Engineer: The target is bacterial acylneuraminate cytidylyltransferase: MKNTLADIGVVIPVREGSSRIKNKVMLPFGTDESLLEWKIKQMKEIVNNEQIIISTDSPKLIDIAIKNDVQFKVRDKYLCEGHVASFNEVIKGVVKAIDFKHIAWVTVVVPLMKPIDYLKAFTKYIKIINEKNKDFDSLLTVNLLKEYFWDDNGPLNYCADKNHTVSQDLPNFYRVTNALYMYNRESILNKEYFIGSKPYKFEVDKLAGIDIDEIEDYNMALNLLNYYNDTLKKNN

The starting minibinder is: MKRLSKEDFKILLRILKAYNKAAGGDEKDYKKIAKFFKEQNEKGNVKEMIKELKKLKKASPPAENAAEAGILLVERLL

Modelled complex:
Amino acid sequence: MKNTLADIGVVIPVREGSSRIKNKVMLPFGTDESLLEWKIKQMKEIVNNEQIIISTDSPKLIDIAIKNDVQFKVRDKYLCEGHVASFNEVIKGVVKAIDFKHIAWVTVVVPLMKPIDYLKAFTKYIKIINEKNKDFDSLLTVNLLKEYFWDDNGPLNYCADKNHTVSQDLPNFYRVTNALYMYNRESILNKEYFIGSKPYKFEVDKLAGIDIDEIEDYNMALNLLNYYNDTLKKNN
Amino acid sequence: MKRLSKEDFKILLRILKAYNKAAGGDEKDYKKIAKFFKEQNEKGNVKEMIKELKKLKKASPPAENAAEAGILLVERLL
């Protein structure tokens, strides 16, 4: 059976509560009234509205989904409370309600991944899953790092002596961006996690690595909107 | 008297419209549902609104998710 982009359910998990920014997902962004609406509009450029599902226990966030003509699933309240359910319980509960063969787990707090890059990632995932050789089973977005790392025991990835490793010779390290995770629905339910044993590391730019946790991150993302918009115009 | 604010009642109406679409109802069906909830909200009949939403949840499996959203909203008044 050949998989297509139509087999992807885009789940956007959101809640009103936040420990560091009150109602973070409702903060205005660009010309949109909320980060949630910003992300919904990005996904509408890529997939049909029926493929976009807001997972939440908040009537206000459900109202945003309705106003934007996308789907929603009501989540049990304990799955939205950050100190009650374990991470695996949240993933399983969210994905169990989604009726698509493949899941794209998309966060609102990484606003500056471009729609074209989501489309490239979705297309790559479908190609991977359709391949006979099964080299990869899932996808996550990463930033490639050619950087010098130390832990408490010394240098982790290079020679910190007279034979200093030059930056271009450093080994590849990858920072997970949290922008996107993709995996087969039944596999997520069995593993209770959205990364498989053979994930494809989809590289994205530094803008797509900005994760809003504190108000300073939000202000940084806002101040980068002109640059972000310039990269959309260069679209390749 | 506990009742939904003007803003929250507009949210309830949009939820009920989503319910009606998922349940396969037409505009007449929606108007009947909306009229009931408008009357009960104006009277502060929170328990009657929740009872009706639970009835709607059972009445249409394809629309049960929208009915649950309505219950979440109205239960805040309890």

Analyst: Every structure and outcome here is a computed prediction, with nothing measured in a lab.

Engineer: What does Ile11Leu + Lys28Asp do to the binder?

Analyst: Computed binding goes down sharply. In helix 1, Leu11 keeps target Asp63 but trades Lys60 for Pro59, while binder Asn65 loses its hydrogen bonds to the target's Phe72 and Val74 backbone. Position 28, in helix 2, has no lasting contact before or after. Leucine's different branching may shift the fit, but neither substitution is isolated.

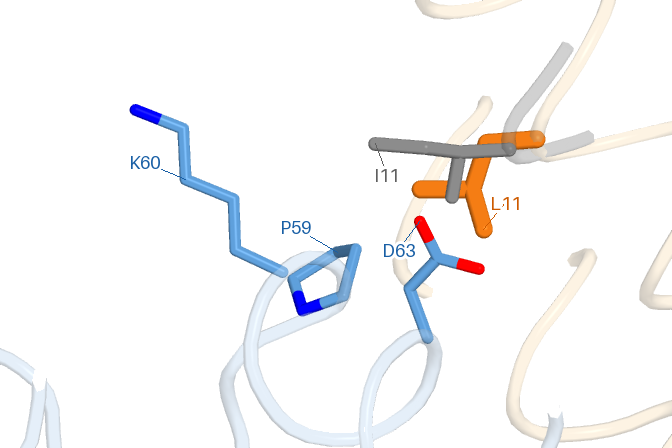
Ile11Leu, with the old side chain gray, the new one orange, and target Pro59, Lys60 and Asp63 blue. These views use one predicted model apiece and draw its polar contacts as dashes; some don't hold up in repeat predictions, and the text doesn't count them.

Engineer: How about Ala18Lys + Lys21Arg in helix 1?

Analyst: The pair is predicted to be tolerated, with no clear gain, so the parent sequence stays. Position 18 moves from target Ile66 to Phe72, perhaps exchanging comparable nonpolar contacts. Lys21 only grazes target Asp69, and Arg21 finds no regular partner.

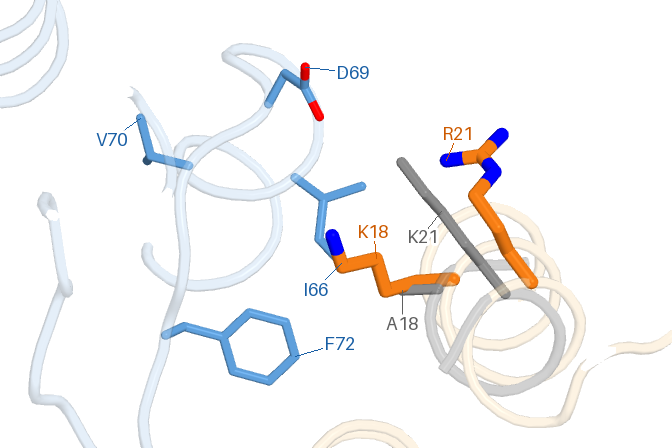
Ala18Lys + Lys21Arg with target Ile66, Asp69, Val70 and Phe72.

Engineer: And Asn65His + Ala66Leu in helix 4?

Analyst: Predicted affinity is much lower. His65 still rests on target Phe72, but loses asparagine's backbone hydrogen bonds and its contact with target Lys73. Leu66 lies against target Ile66 and Phe72, where alanine only brushes Phe72. The added packing apparently cannot replace the polar contacts.

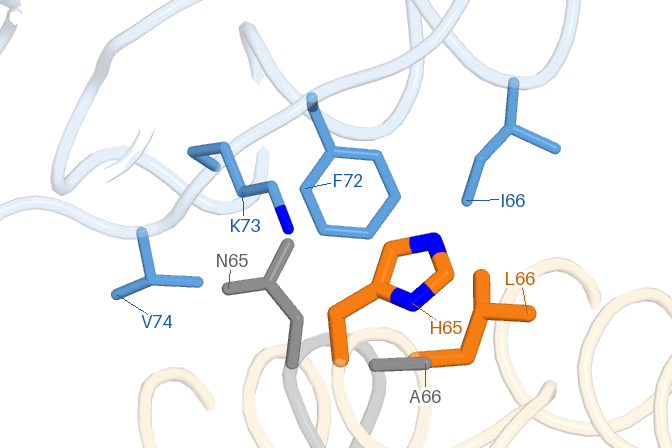
Asn65His + Ala66Leu with target Ile66, Phe72, Lys73 and Val74.

Engineer: What comes of Arg14Ile + Leu72Lys?

Analyst: The predicted effect is strongly negative. In the parent sequence, helix 1's Arg14 forms a salt bridge with target Asp63 and lies against the like-charged Lys67, while helix 4's Leu72 covers target Asp57 and Pro59. Isoleucine cannot make that bridge, but the variant has no reliable placement, so its contacts are unknown.

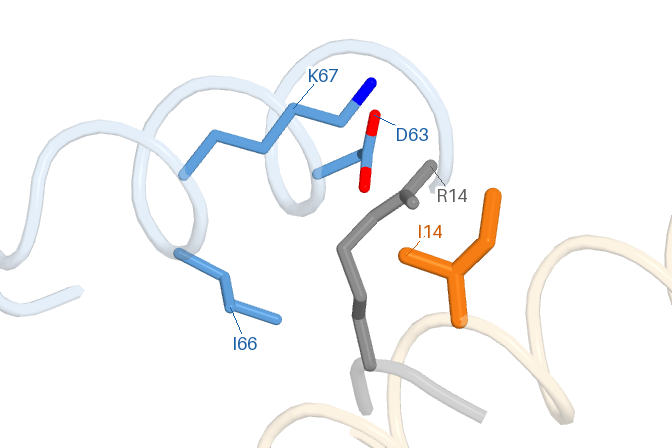
Arg14Ile with target Asp63, Ile66 and Lys67.

Engineer: What if the step is Arg14Ile + Glu68Asp?

Analyst: That underperforms badly in silico, again without a trustworthy bound structure. Glu68, in helix 4, leans on target Val74, which the shorter aspartate might miss. Losing the Arg14 salt bridge is a plausible shared cause, though unproven.

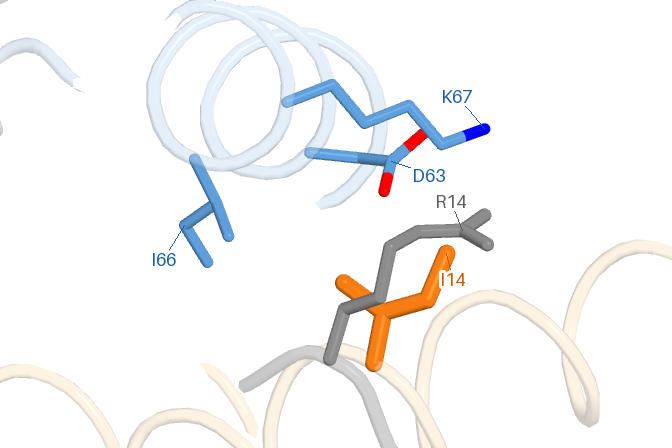
Arg14Ile beside target Asp63, Ile66 and Lys67.

Engineer: How does Ile11Ala + Leu73Phe fare?

Analyst: It is predicted to be very damaging. The smaller Ala11 keeps target Asp63 but loses Lys60, and binder Ala18 comes off target Ile66. In helix 4, Phe73 meets target Pro59 as leucine does. Shrinking one side chain while enlarging another may tilt the binder.

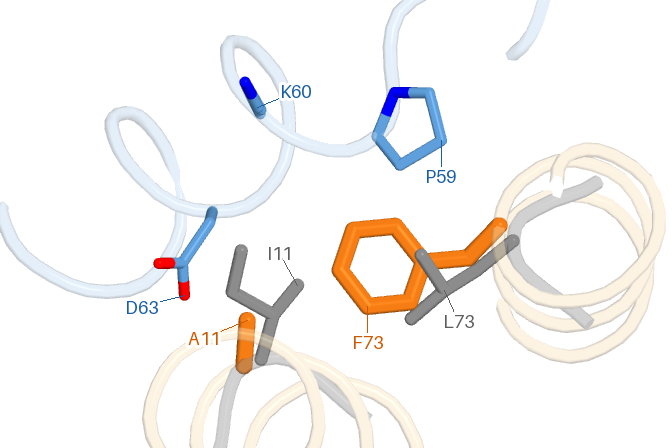
Ile11Ala + Leu73Phe with target Pro59, Lys60 and Asp63.

Engineer: What about Asn65Tyr + Ala69Gly?

Analyst: Computed binding drops steeply, and the binder's position becomes uncertain. Tyrosine removes the amide that bonds to the target backbone. Glycine removes the methyl group that Ala69 sets against target Ile62 and may loosen helix 4. Either could be responsible.

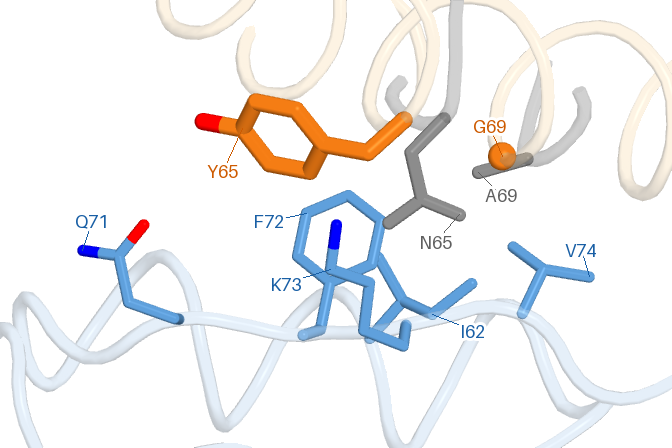
Asn65Tyr + Ala69Gly with target Ile62, Gln71, Phe72, Lys73 and Val74.

Engineer: And Ala69Ile + Leu73Phe?

Analyst: Predicted affinity is far lower, with no dependable complex to inspect. Ala69 and Leu73 already meet target Ile62 and Pro59, respectively, so larger side chains may crowd this nonpolar patch despite matching its chemistry.

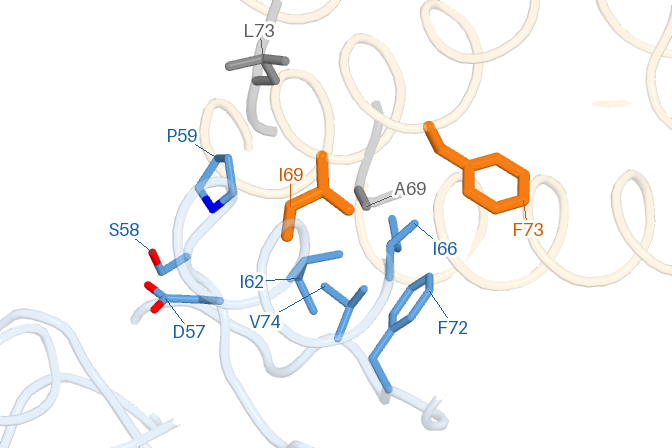
Ala69Ile + Leu73Phe with target Asp57, Ser58, Pro59, Ile62, Ile66, Phe72 and Val74.

Engineer: What happens with Arg14Gln + Asn65Glu?

Analyst: The predicted effect is negative. Neutral Gln14 loses the salt bridge and only skims target Asp63, Ile66 and Lys67. Glu65 still lies against target Phe72 and Lys73 and bonds to the Val74 backbone, but no longer to Phe72's. The retained bond may help explain why this decline is milder than the earlier ones.

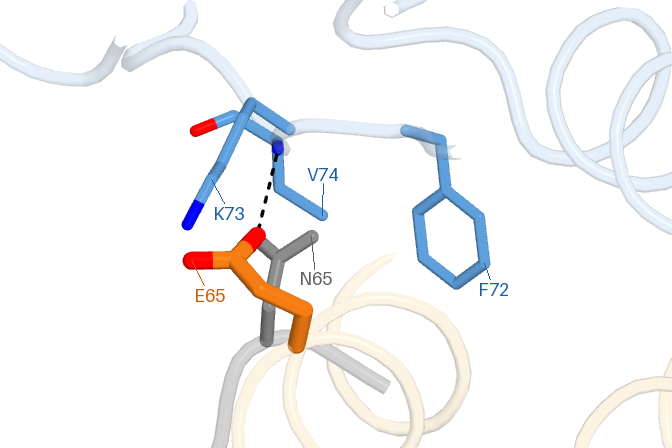
Asn65Glu with target Phe72, Lys73 and Val74.

Engineer: How does Leu72Ile + Leu73Tyr compare with the parent sequence?

Analyst: It underperforms by a wide margin in silico. Both leucines sit against target Pro59, and Leu72 also reaches target Asp57. Branching near the backbone or a bulky phenol could spoil that fit, but the modelled complex is too uncertain to tell.

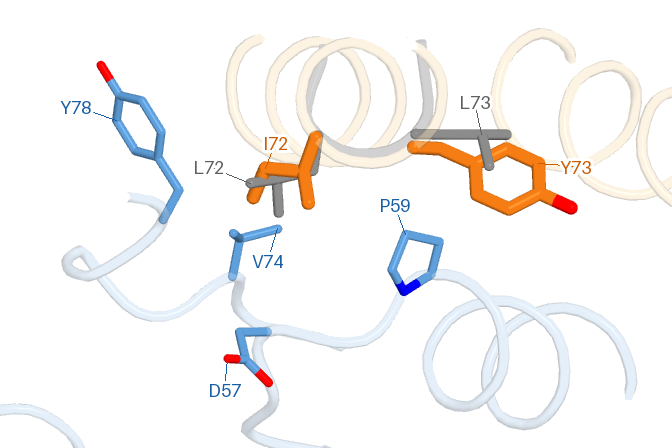
Leu72Ile + Leu73Tyr with target Asp57, Pro59, Val74 and Tyr78.

Engineer: What does Arg14Gln + Asn65Trp give?

Analyst: Computed binding goes down, and the binder settles differently. Trp65 lies on target Ile116, Leu119 and Lys120, while Gln14 brushes target Glu45 and Ile116. The original salt bridge and backbone bonds are gone, so the new packing probably reflects a poorer alternative site.

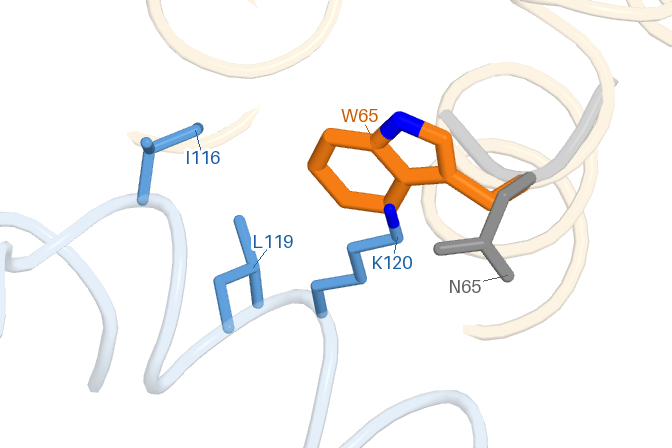
Asn65Trp with target Ile116, Leu119 and Lys120, the old binder overlaid on the new pose.

Engineer: And Ala66Tyr + Leu72Arg?

Analyst: Predicted affinity is about unchanged, so the parent sequence stays. Tyr66 adds packing against target Ile66 and Phe72. Arg72 leaves target Asp57 and Pro59 to hydrogen-bond with the Arg75 backbone. Meanwhile binder Asn65 loses its bond to target Val74, so gains and losses may cancel.

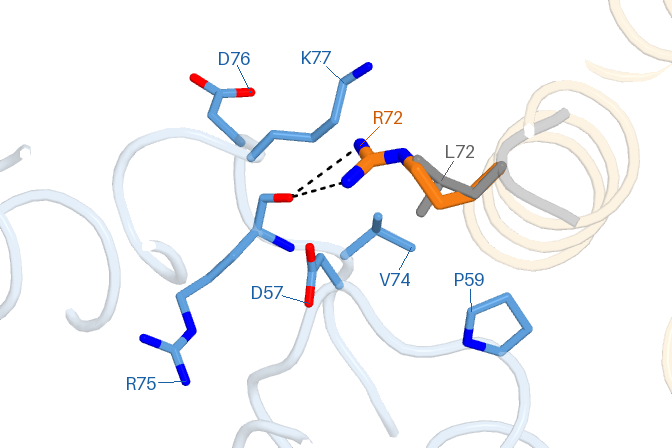
Leu72Arg with target Asp57, Pro59, Val74, Arg75, Asp76 and Lys77.

Engineer: What about Arg14Met + Leu72Asn?

Analyst: This step is predicted to be severely damaging, and no credible binding arrangement emerges. Methionine is long but has no charge to pair with target Asp63. Asparagine offers less nonpolar surface than leucine for target Pro59. Their separate costs are unknown.

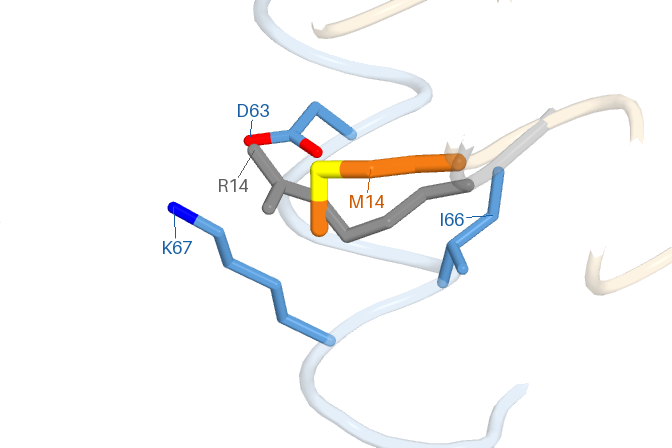
Arg14Met with target Asp63, Ile66 and Lys67.

Engineer: How does Ala66Gln + Leu72Arg do?

Analyst: It is predicted to be advantageous and becomes the parent sequence. Gln66 rests against target Phe72, which alanine hardly reaches. Arg72 exchanges target Asp57 and Pro59 for packing on Val74 and Lys77 and a hydrogen bond to the Arg75 backbone, a role suited to a long chain with a donor tip. Only position 66 differs from Ala66Tyr + Leu72Arg, so glutamine is favored over tyrosine here, perhaps because binder Asn65 keeps its bond to target Val74.

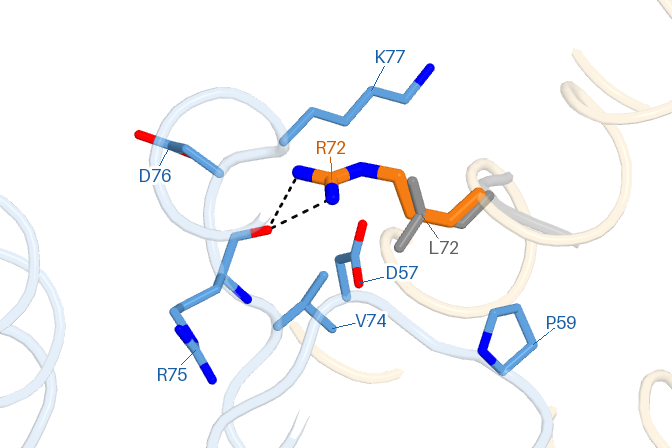
Leu72Arg beside target Asp57, Pro59, Val74, Arg75, Asp76 and Lys77.

Engineer: On that parent sequence, what does Asn65Gln + Arg76Gln do?

Analyst: Computed binding goes up, and both substitutions are carried forward. Gln65 keeps the packing on target Phe72 and Lys73 and the Val74 backbone bond, but drops the bond to Phe72. In helix 4, Arg76 has a salt bridge to target Glu16 and rests on Pro59, whereas Gln76 only grazes Pro59. Target Lys77 also loses its contact with binder Arg72 and its salt bridge with binder Glu75. These losses do not explain the gain.

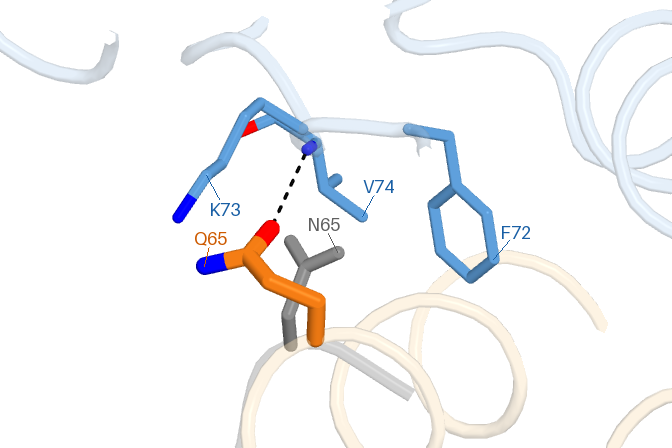
Asn65Gln with target Phe72, Lys73 and Val74.

Engineer: Which design is best overall?

Analyst: The one carrying Asn65Gln + Ala66Gln + Leu72Arg + Arg76Gln. It far outperforms the start in silico, and its interface is predicted with confidence. Its sequence is: MKRLSKEDFKILLRILKAYNKAAGGDEKDYKKIAKFFKEQNEKGNVKEMIKELKKLKKASPPAEQQAEAGIRLVEQLL

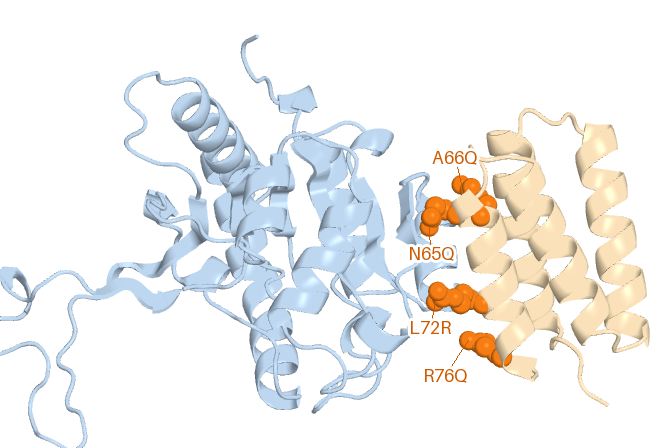
The final complex, with the target pale blue, the binder pale orange, and side chains that differ from the start as orange spheres.

Engineer: What does this target want from a binder?

Analyst: The predictions favor an interface built from binder helices 1 and 4. On helix 1, they favor a positive Arg14 and a branched Ile11 at target Asp63, with nonpolar Ile15 and Ala18 against target Ile66. On helix 4, they favor a small Ala69 at target Ile62 and Phe72, an aliphatic Leu73 at target Pro59, and Glu68 along target Val74.

Along the target's strand and the loop after it, long polar side chains do best: binder Gln65 bonds to the target's Val74 backbone, Gln66 covers target Phe72, and Arg72 reaches the target's Arg75 backbone. Binder position 76 does not appear to need a salt bridge.

The predictions disfavor designs that remove the charge at binder position 14, put aromatic rings at 65 or 73, resize Ala69, or replace Ile11 with leucine or alanine. Because the substitutions come in pairs, these preferences for single positions remain inferences.